Recognition of PasA by a Designed Minibinder

The target was PasA, a protein from Pseudomonadota, and the sequence used may represent a single domain of it. The binding site was a mostly helical surface bordered by loops, with both hydrophobic and charged side chains.

Target sequence: MSNPRALANQKLYHARILIDAWQDALQAQQIASSTLQQAFGLAICDYLAGAYGWFLLEIAQPPEMPAAPPRRCADLPAVAQGRVVPPEILEFQQLEGEAWLAQILDPVFGPAAASPAGLPMKSPSNLALVSEQGFSPGEAERWHARLGDLFERMSDSLDEY

Starting sequence of the 66-residue binder: SSSSSSSERERERERKRKKLIKKLKKKAKTASKSQRPLIFAMILSLEDRGSAKSIKIYSKLLKELN

Folding the sequences together gives this model.
């Protein structure tokens, strides 16, 4: 029997496994880094977004648990209907405007994501466009840690009630 | 385009997701040692839920692995 907090933490754990596997695959140098980023990066963001959504349900405690977690605070019925919500939901609404959480919830990879033109990086023409390819295992680790820290702080607060 | 209800589109997406998982599991049996962790990451994501974006991207990646 699982509850939303347990599901959120399980998703964080699986995201950690995926981050470690991505780093190992990059070090093995057998598959192109862009291919690894598309597969691992998308999977990691999906798991982090799922962890976030289950934790939103832990806070909101809706009368009927949905089959799938919300993606954003706006997808909670109470928020969509303009009803009063817990202060933790208000905090997460603000955090959704920060780049790290916005990227988890709507991941974009590669030069097209960093540049509207999507220009080739190795073209001899010019330019500028050597982007860092965006999402990396280091960023994934930092975002995973931020979510985990938020979940622990808010769980401590919720448990004091 | 408008054709089916949104409920019917969700059922179609679910069928595509399950079919893609089966193809990835089959590919994993013959994949190289370096390809297997990549394939397992895609399977894990799809089995948990998978987004429409991940179904689309992973379908393309699977074709590239062949």
């Amino acid at each position: 029997m699982s509850n939303p907090r347990a599901l959120a933490n399980q998703k964080l754990y699986h995201a950690r496994i995926l981050i470690d596997a991505w780093q190992d695959a990059l070090q093995a140098q057998q598959i192109a880094s862009s291919t690894l980023q598309q597969a691992f990066g998308l999977a990691i963001c999906d798991y982090l977004a799922g962890a976030y959504g289950w934790f939103l349900l832990e806070i909101a405690q809706p009368p009927e648990m949905p089959a799938a977690p919300p993606r954003r605070c706006a997808d909670l019925p109470a928020v969509a209907q303009g009803r009063v919500v817990p202060p933790e939901i208000l905090e997460f609404q603000q955090l959704e405007g920060e780049a790290w959480l916005a990227q988890i919830l709507d991941p974009v990879f590669g030069p097209a994501a960093a540049s509207p033109a999507g220009l080739p990086m190795k073209s001899p023409s010019n330019l500028a466009l050597v982007s860092e390819q965006g999402f990396s295992p280091g960023e994934a680790e930092r975002w995973h840690a931020r979510l985990g820290d938020l979940f622990e702080r808010m769980s401590d607060s919720l448990d004091e009630y | 385009s408008s054709s089916s209800s949104s409920s019917e589109r969700e059922r179609e997406r679910e069928r595509k997701r399950k079919k893609l998982i089966k193809k990835l599991k089959k590919k994993a049996k013959t994949a190289s040692k370096s390809q297997r962790p990549l394939i397992f990451a895609m399977i894990l994501s799809l089995e948990d839920r998978g987004s429409a974006k991940s179904i689309k991207i992973y379908s393309k990646l699977l074709k590239e692995l062949n």

The target's helices contributed K11, L18, T35, L36, Q38, A39, F40, L42, A43, D46 and Y47 to the site, and its loops contributed Q30, I31, R71, P107 and V108. The binder met this surface with its second and third helices. Each design was made from, and compared with, the best obtained up to that point, called the working design. All structures and binding outcomes described here were computed rather than measured.

(1) With A41→L in helix 2, the binder's predicted grip on the target was far looser than before. The binder's alanine had rested against target F40, whereas the leucine variant could not be placed on the target with confidence. There were thus no new contacts to interpret, but the space beside the aromatic ring may have accommodated a methyl group and little more. The starting sequence remained the working design.

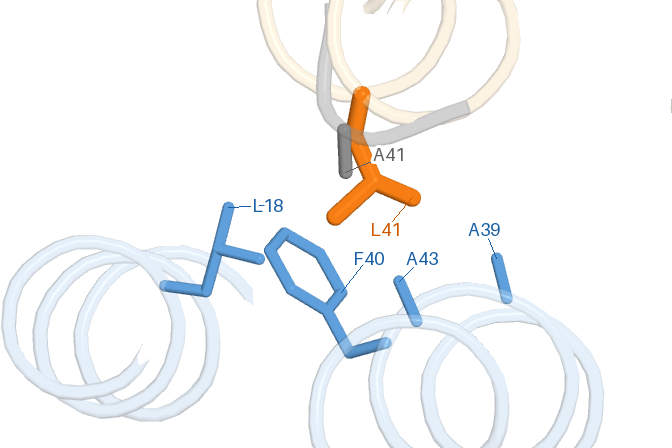
Binder substitution A41→L, with the old side chain in gray, the new one in orange, and target L18, A39, F40 and A43 in blue. Each close-up shows one of several predicted models, with close polar atoms joined by dashes; the description keeps to bonds found in a majority of the models.

(2) Adding S34→A in helix 2 and I57→V in helix 3 was predicted to make binding tighter. Binder A34 kept the serine's contact with target Q30 and also reached I31, a neighbor suited to a nonpolar side chain. Binder V57 stayed against target L42 but gave up the isoleucine's contact with Q38. Elsewhere, binder K53 settled against target L42, and binder S54 formed a hydrogen bond to target D46. Smaller side chains may have allowed a closer fit, although neither substitution could be credited separately. Both were carried forward.

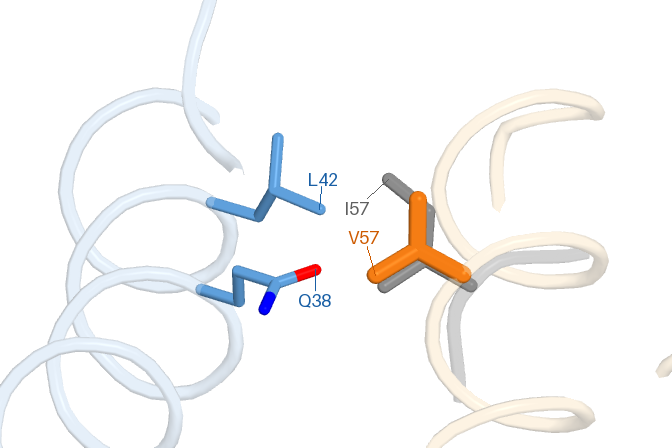
Binder substitution I57→V beside target Q38 and L42.

(3) Swapped into helix 3 of the working design, S54→P impaired modelled binding. The serine's hydrogen bond to target D46 gave way to a proline contact with target A39, and the binder shifted on the site. Binder A41, M42 and L44 gained contacts with target L18, F40 and H14, respectively, while binder A34 left target Q30 and binder L38 left target T35 and L36. Proline cannot donate a hydrogen bond and restricts the backbone, and either property could have contributed. Serine was retained.

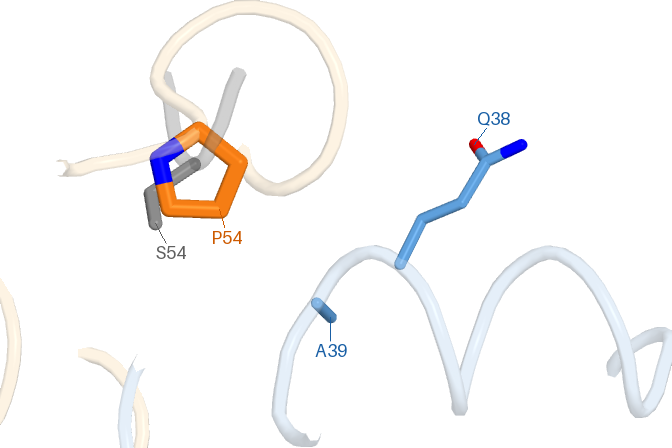
Binder substitution S54→P near target Q38 and A39, with the old binder laid onto the new pose.

(4) The design combining L44→G in helix 2 with K53→Q in helix 3 had a computed grip no tighter or looser than before. Binder position 44 made a backbone hydrogen bond to target Y47, which glycine preserved. Glutamine, like lysine, lay against target L42 and bonded to the backbone of target P107. Binder L61 gained contact with target T35, while binder D48 ceased to pack against target K11. The survival of the hydrogen bonds at the substituted positions probably explained the tolerance. Neither substitution was kept.

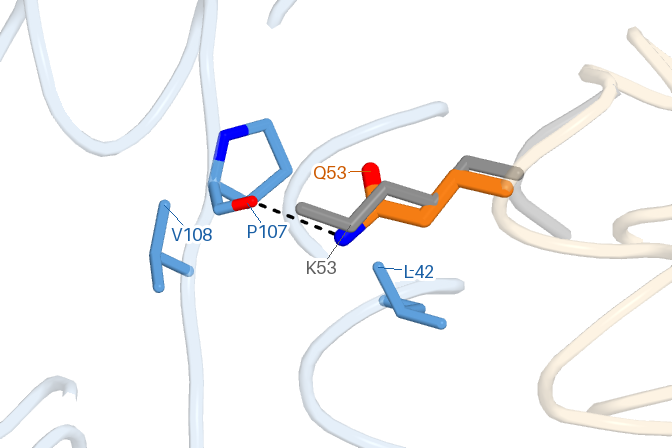
Binder substitution K53→Q beside target L42, P107 and V108.

(5) Introducing L38→V into helix 2 was expected to tighten binding. The leucine had lain against target I31, T35, L36 and A39, whereas valine only grazed I31, L36, A39 and F40. These lighter contacts did not by themselves explain the gain. One possibility was that leucine had been somewhat too bulky, and that a shorter hydrophobic side chain let the rest of the helix sit more comfortably. This became the working design.

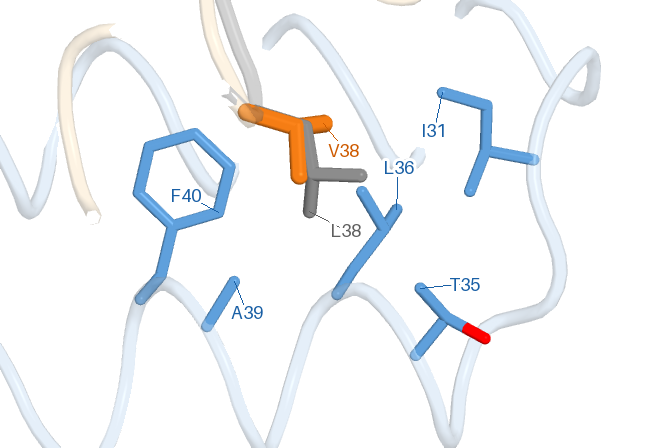
Binder substitution L38→V among target I31, T35, L36, A39 and F40.

(6) Placed alone in the working design, K53→Q did not alter predicted binding. Both side chains again touched target L42 and formed a hydrogen bond with the backbone of target P107. An amide can donate a hydrogen bond as an ammonium group does, so the positive charge appeared dispensable here. Lysine stayed in place.

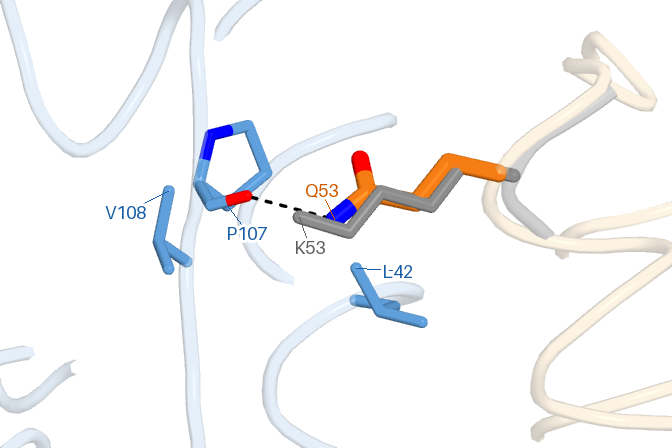
Binder substitution K53→Q with target L42 and the target loop residues P107 and V108.

(7) The modelled grip of the A34→K design was much looser than before. In helix 2, the binder's alanine had touched both Q30 and I31 of the target, but lysine retained only Q30. A long, charged side chain was probably a poor match for a close approach to this loop, particularly beside the hydrophobic isoleucine. The substitution was discarded.

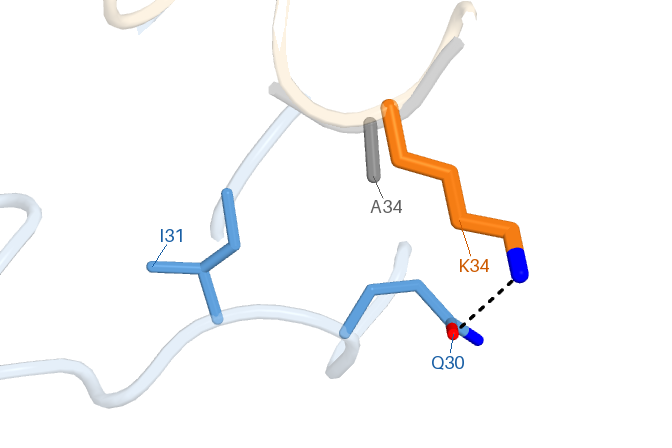
Binder substitution A34→K beside target Q30 and I31.

(8) Adding K19→A to the binder was predicted to make no difference to binding. The position lay in helix 1, and neither lysine nor alanine made any lasting contact with the target. The result was consistent with a residue outside the interface, and the working design was unchanged.

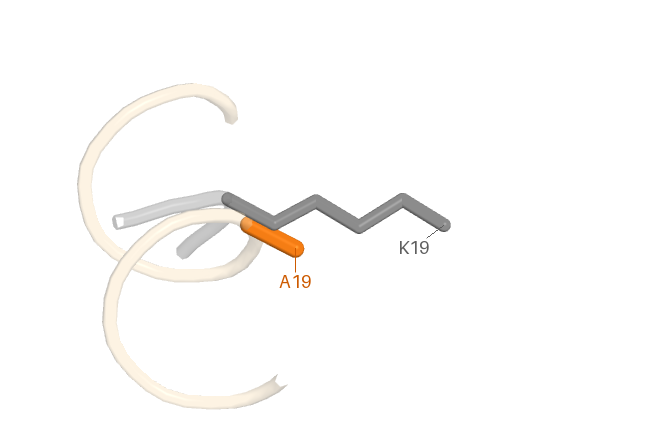
Binder substitution K19→A, with no target residue near enough to be drawn.

(9) Swapped into the working design, A34→L weakened computed binding. Like lysine at this helix 2 position, leucine touched target Q30 but not I31. Binder K53 also left target L42 and formed a salt bridge with target D106. Because a large nonpolar residue was disfavored as well, size appeared to matter at position 34, with charge perhaps accounting for the heavier penalty on lysine. Alanine was retained.

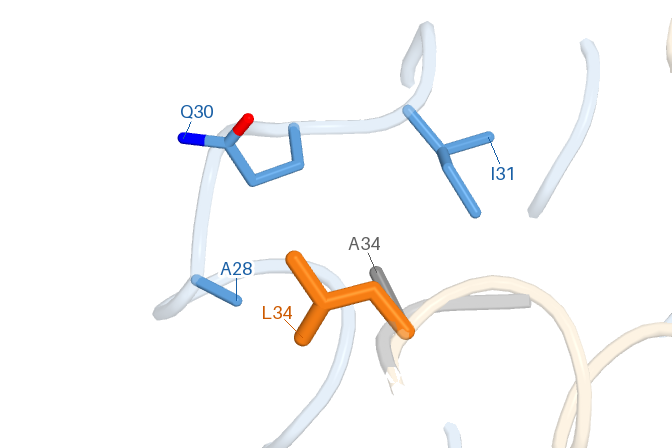
Binder substitution A34→L near target A28, Q30 and I31.

(10) With S45→A in helix 2, the predicted hold on the target was about as firm as before. Alanine preserved the serine's contact with target A43 but could not make its hydrogen bond to target D46. That bond apparently contributed little net benefit, as is common when polar groups must give up water to pair with each other. The substitution was not adopted.

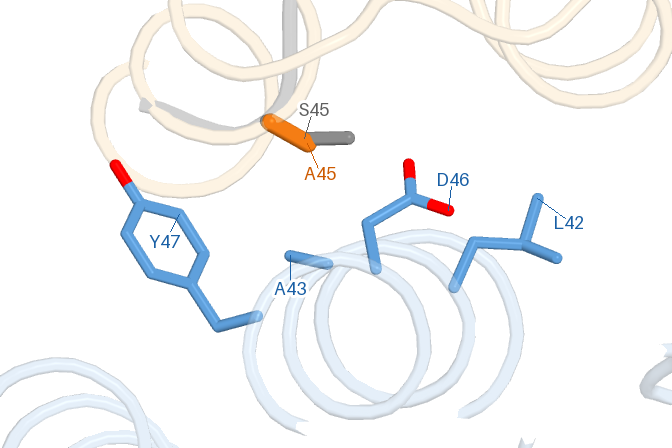
Binder substitution S45→A among target L42, A43, D46 and Y47.

(11) Introducing R49→D into helix 2 was expected to make binding weaker. The binder's arginine had formed a salt bridge with target D46 and lain against target R71, despite their shared positive charge. Aspartate made no persistent contact with the target. Although its charge complemented R71, it was probably too short to take advantage of this, and it could not replace the ion pair with D46. Arginine was kept.

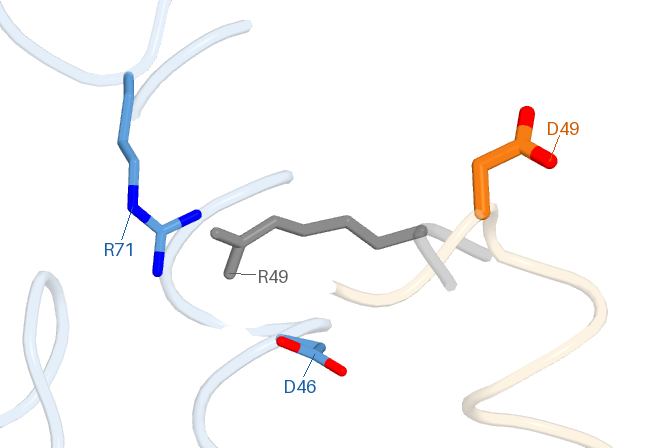
Binder substitution R49→D near target D46 and R71.

(12) Placed in helix 3 of the working design, L61→I left modelled binding essentially unchanged. Leucine had touched target Q38 and A39, while isoleucine touched T35 and A39, so one contact may simply have compensated for another. Binder A34 also lost its contact with target I31, suggesting that this loss alone had not caused the penalties in designs 7 and 9. Leucine remained.

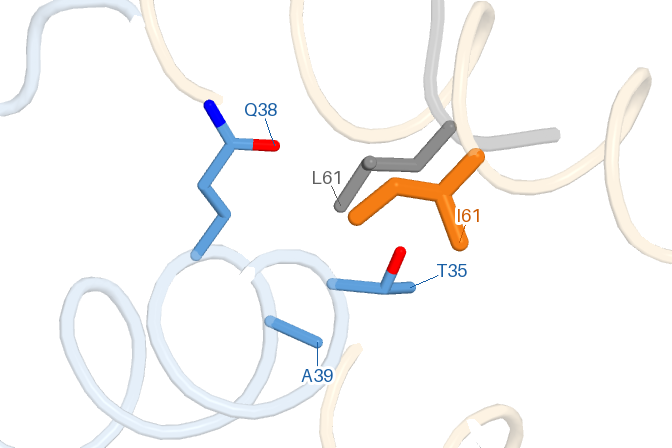
Binder substitution L61→I beside target T35, Q38 and A39.

(13) The computed grip of the D48→L design was tighter than before. At this helix 2 position, aspartate had made a salt bridge with target K11 and rested against target Y47. Leucine gave up the salt bridge but fitted against K11, D46 and Y47 of the target. The tyrosine ring and the hydrocarbon portion of lysine both offer nonpolar surface, and covering it may have been worth more than the ion pair. Removing a negative charge near target D46 could also have helped. The substitution was carried forward.

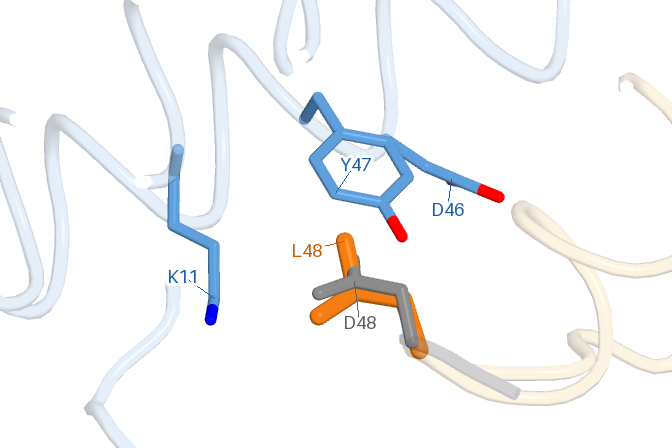
Binder substitution D48→L among target K11, D46 and Y47.

(14) Adding L61→V to helix 3 was predicted to leave binding much as it was. In the working design, leucine had lain against target T35, Q38 and A39, whereas valine merely brushed T35 and Q38. Binder E64 gained a hydrogen bond to target T35, while binder A34 lost contact with target I31 and binder L44 lost its backbone hydrogen bond to target Y47. Together with design 12, this suggested that position 61 accepted several aliphatic shapes. Valine was not adopted.

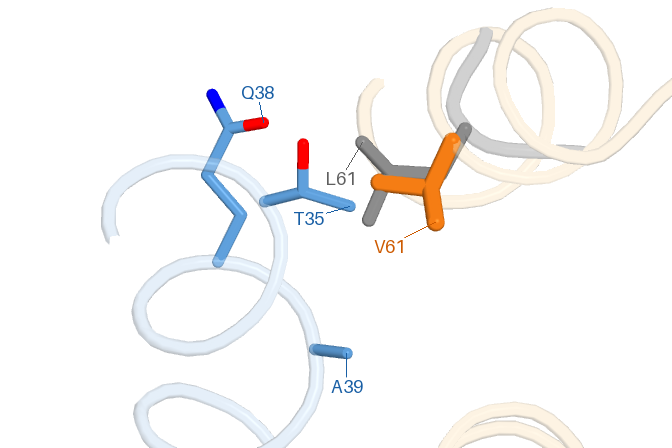
Binder substitution L61→V near target T35, Q38 and A39.

(15) Swapped into the working design, L48→P severely impaired predicted binding. Leucine had fitted against target K11, D46 and Y47, but no reliable bound arrangement emerged for the proline variant. Proline lacks the backbone amide hydrogen that sustains a helix, so it probably disturbed helix 2 as well as removing the leucine's contacts. The working design kept leucine.

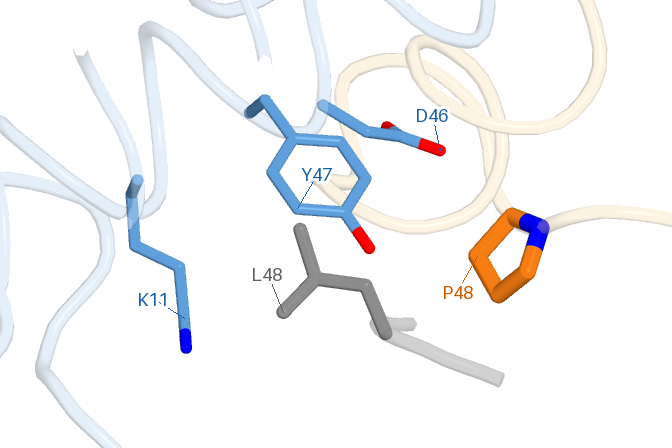
Binder substitution L48→P near target K11, D46 and Y47, with the variant laid onto the earlier design's pose.

(16) When R49→D was made again, now beside binder L48, the modelled grip was looser than before. Arginine had rested against target D46 and R71 and formed a salt bridge with D46. Aspartate lost these interactions and placed its own negative charge close to D46. The agreement with design 11 suggested that the preference for arginine held whether the neighboring binder residue was acidic or hydrophobic. The substitution was again discarded.

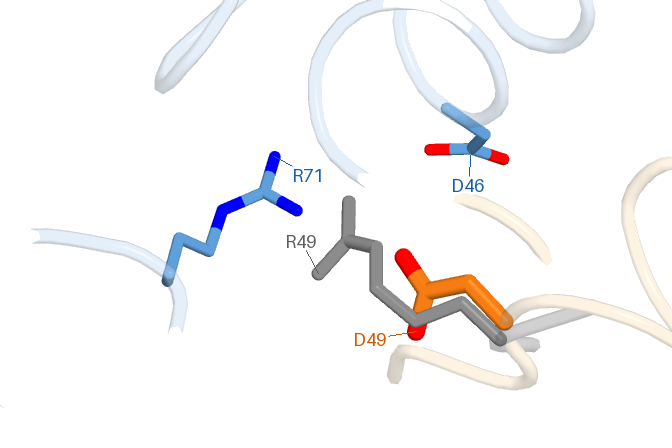
Binder substitution R49→D shown with target D46 and R71.

(17) Introducing Y58→K into helix 3 was expected to make binding far weaker. The binder's tyrosine had formed hydrogen bonds to the target backbone at A39 and A43 while lying against A39 and L42. With lysine, the position of the binder on the target became uncertain. A flexible, charged chain presumably could not replace a rigid ring that supplied nonpolar surface and held a hydroxyl group in place. Tyrosine was retained.

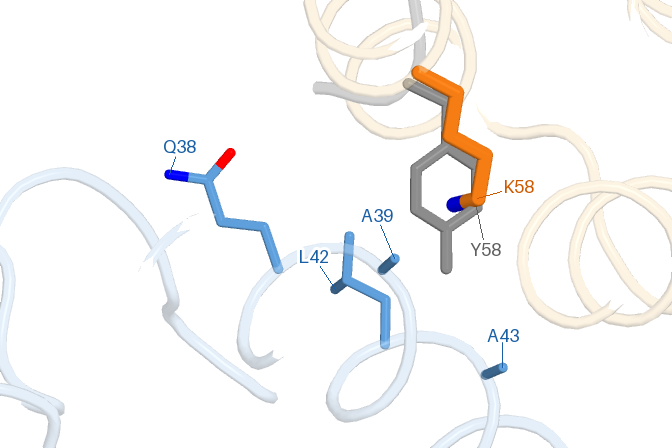
Binder substitution Y58→K among target Q38, A39, L42 and A43.

(18) Placed in helix 2 of the working design, R49→K reduced computed binding. Lysine conserved the positive charge but kept none of the arginine's interactions with target D46 and R71. A new backbone hydrogen bond between binder S51 and target D46, and a salt bridge between binder K53 and target D106, did not make up the difference. Charge alone therefore seemed insufficient, and the reach and flat guanidinium group of arginine probably mattered. Arginine stayed.

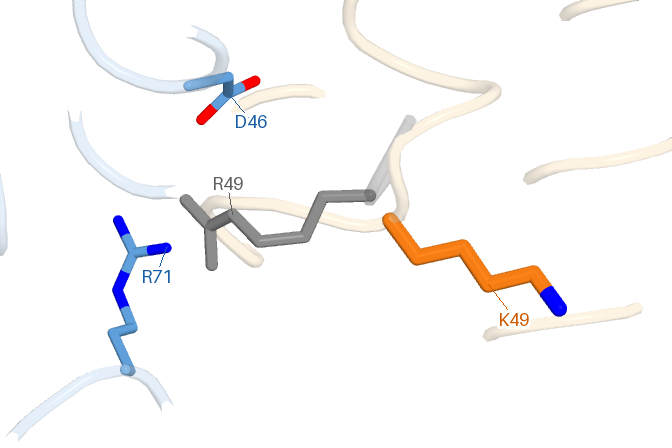
Binder substitution R49→K near target D46 and R71.

The best design overall was design 13, which carried S34→A, L38→V, D48→L and I57→V. It was predicted to bind far better than the starting sequence, and its interface was modelled with confidence.

Final binder sequence: SSSSSSSERERERERKRKKLIKKLKKKAKTASKAQRPVIFAMILSLELRGSAKSIKVYSKLLKELN

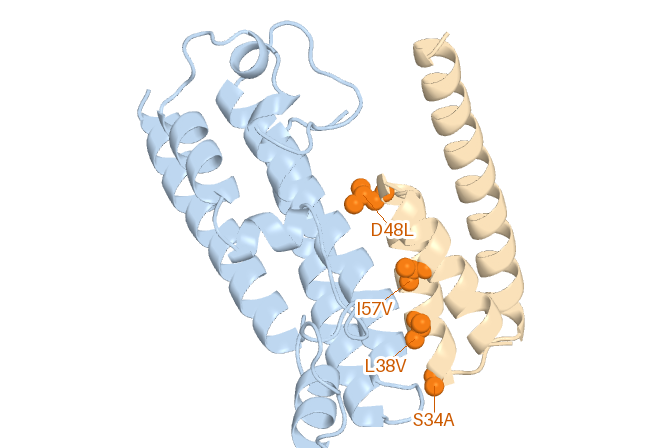
The whole final complex, with the target in pale blue, the binder in pale orange, and the side chains that differ from the start as orange spheres.

The predictions favored compact side chains where helix 2 met the target from Q30 to F40: alanine at binder positions 34 and 41, and valine at 38. The gain that came with A34 was inseparable from that of binder V57, which lay against target Q38 and L42 in the final model. Larger residues appeared to carry the adjoining part of the interface. These were leucine at binder position 48 against target K11 and Y47, arginine at 49 against target D46 and R71, and tyrosine at 58 against target A39, L42 and A43.

Other binder positions were more permissive, accepting serine or alanine at 45, lysine or glutamine at 53, and leucine, isoleucine or valine at 61. The predictions disfavored added bulk at binder positions 34 and 41, proline at 48 and 54, aspartate or even lysine at 49, and lysine in place of the tyrosine at 58.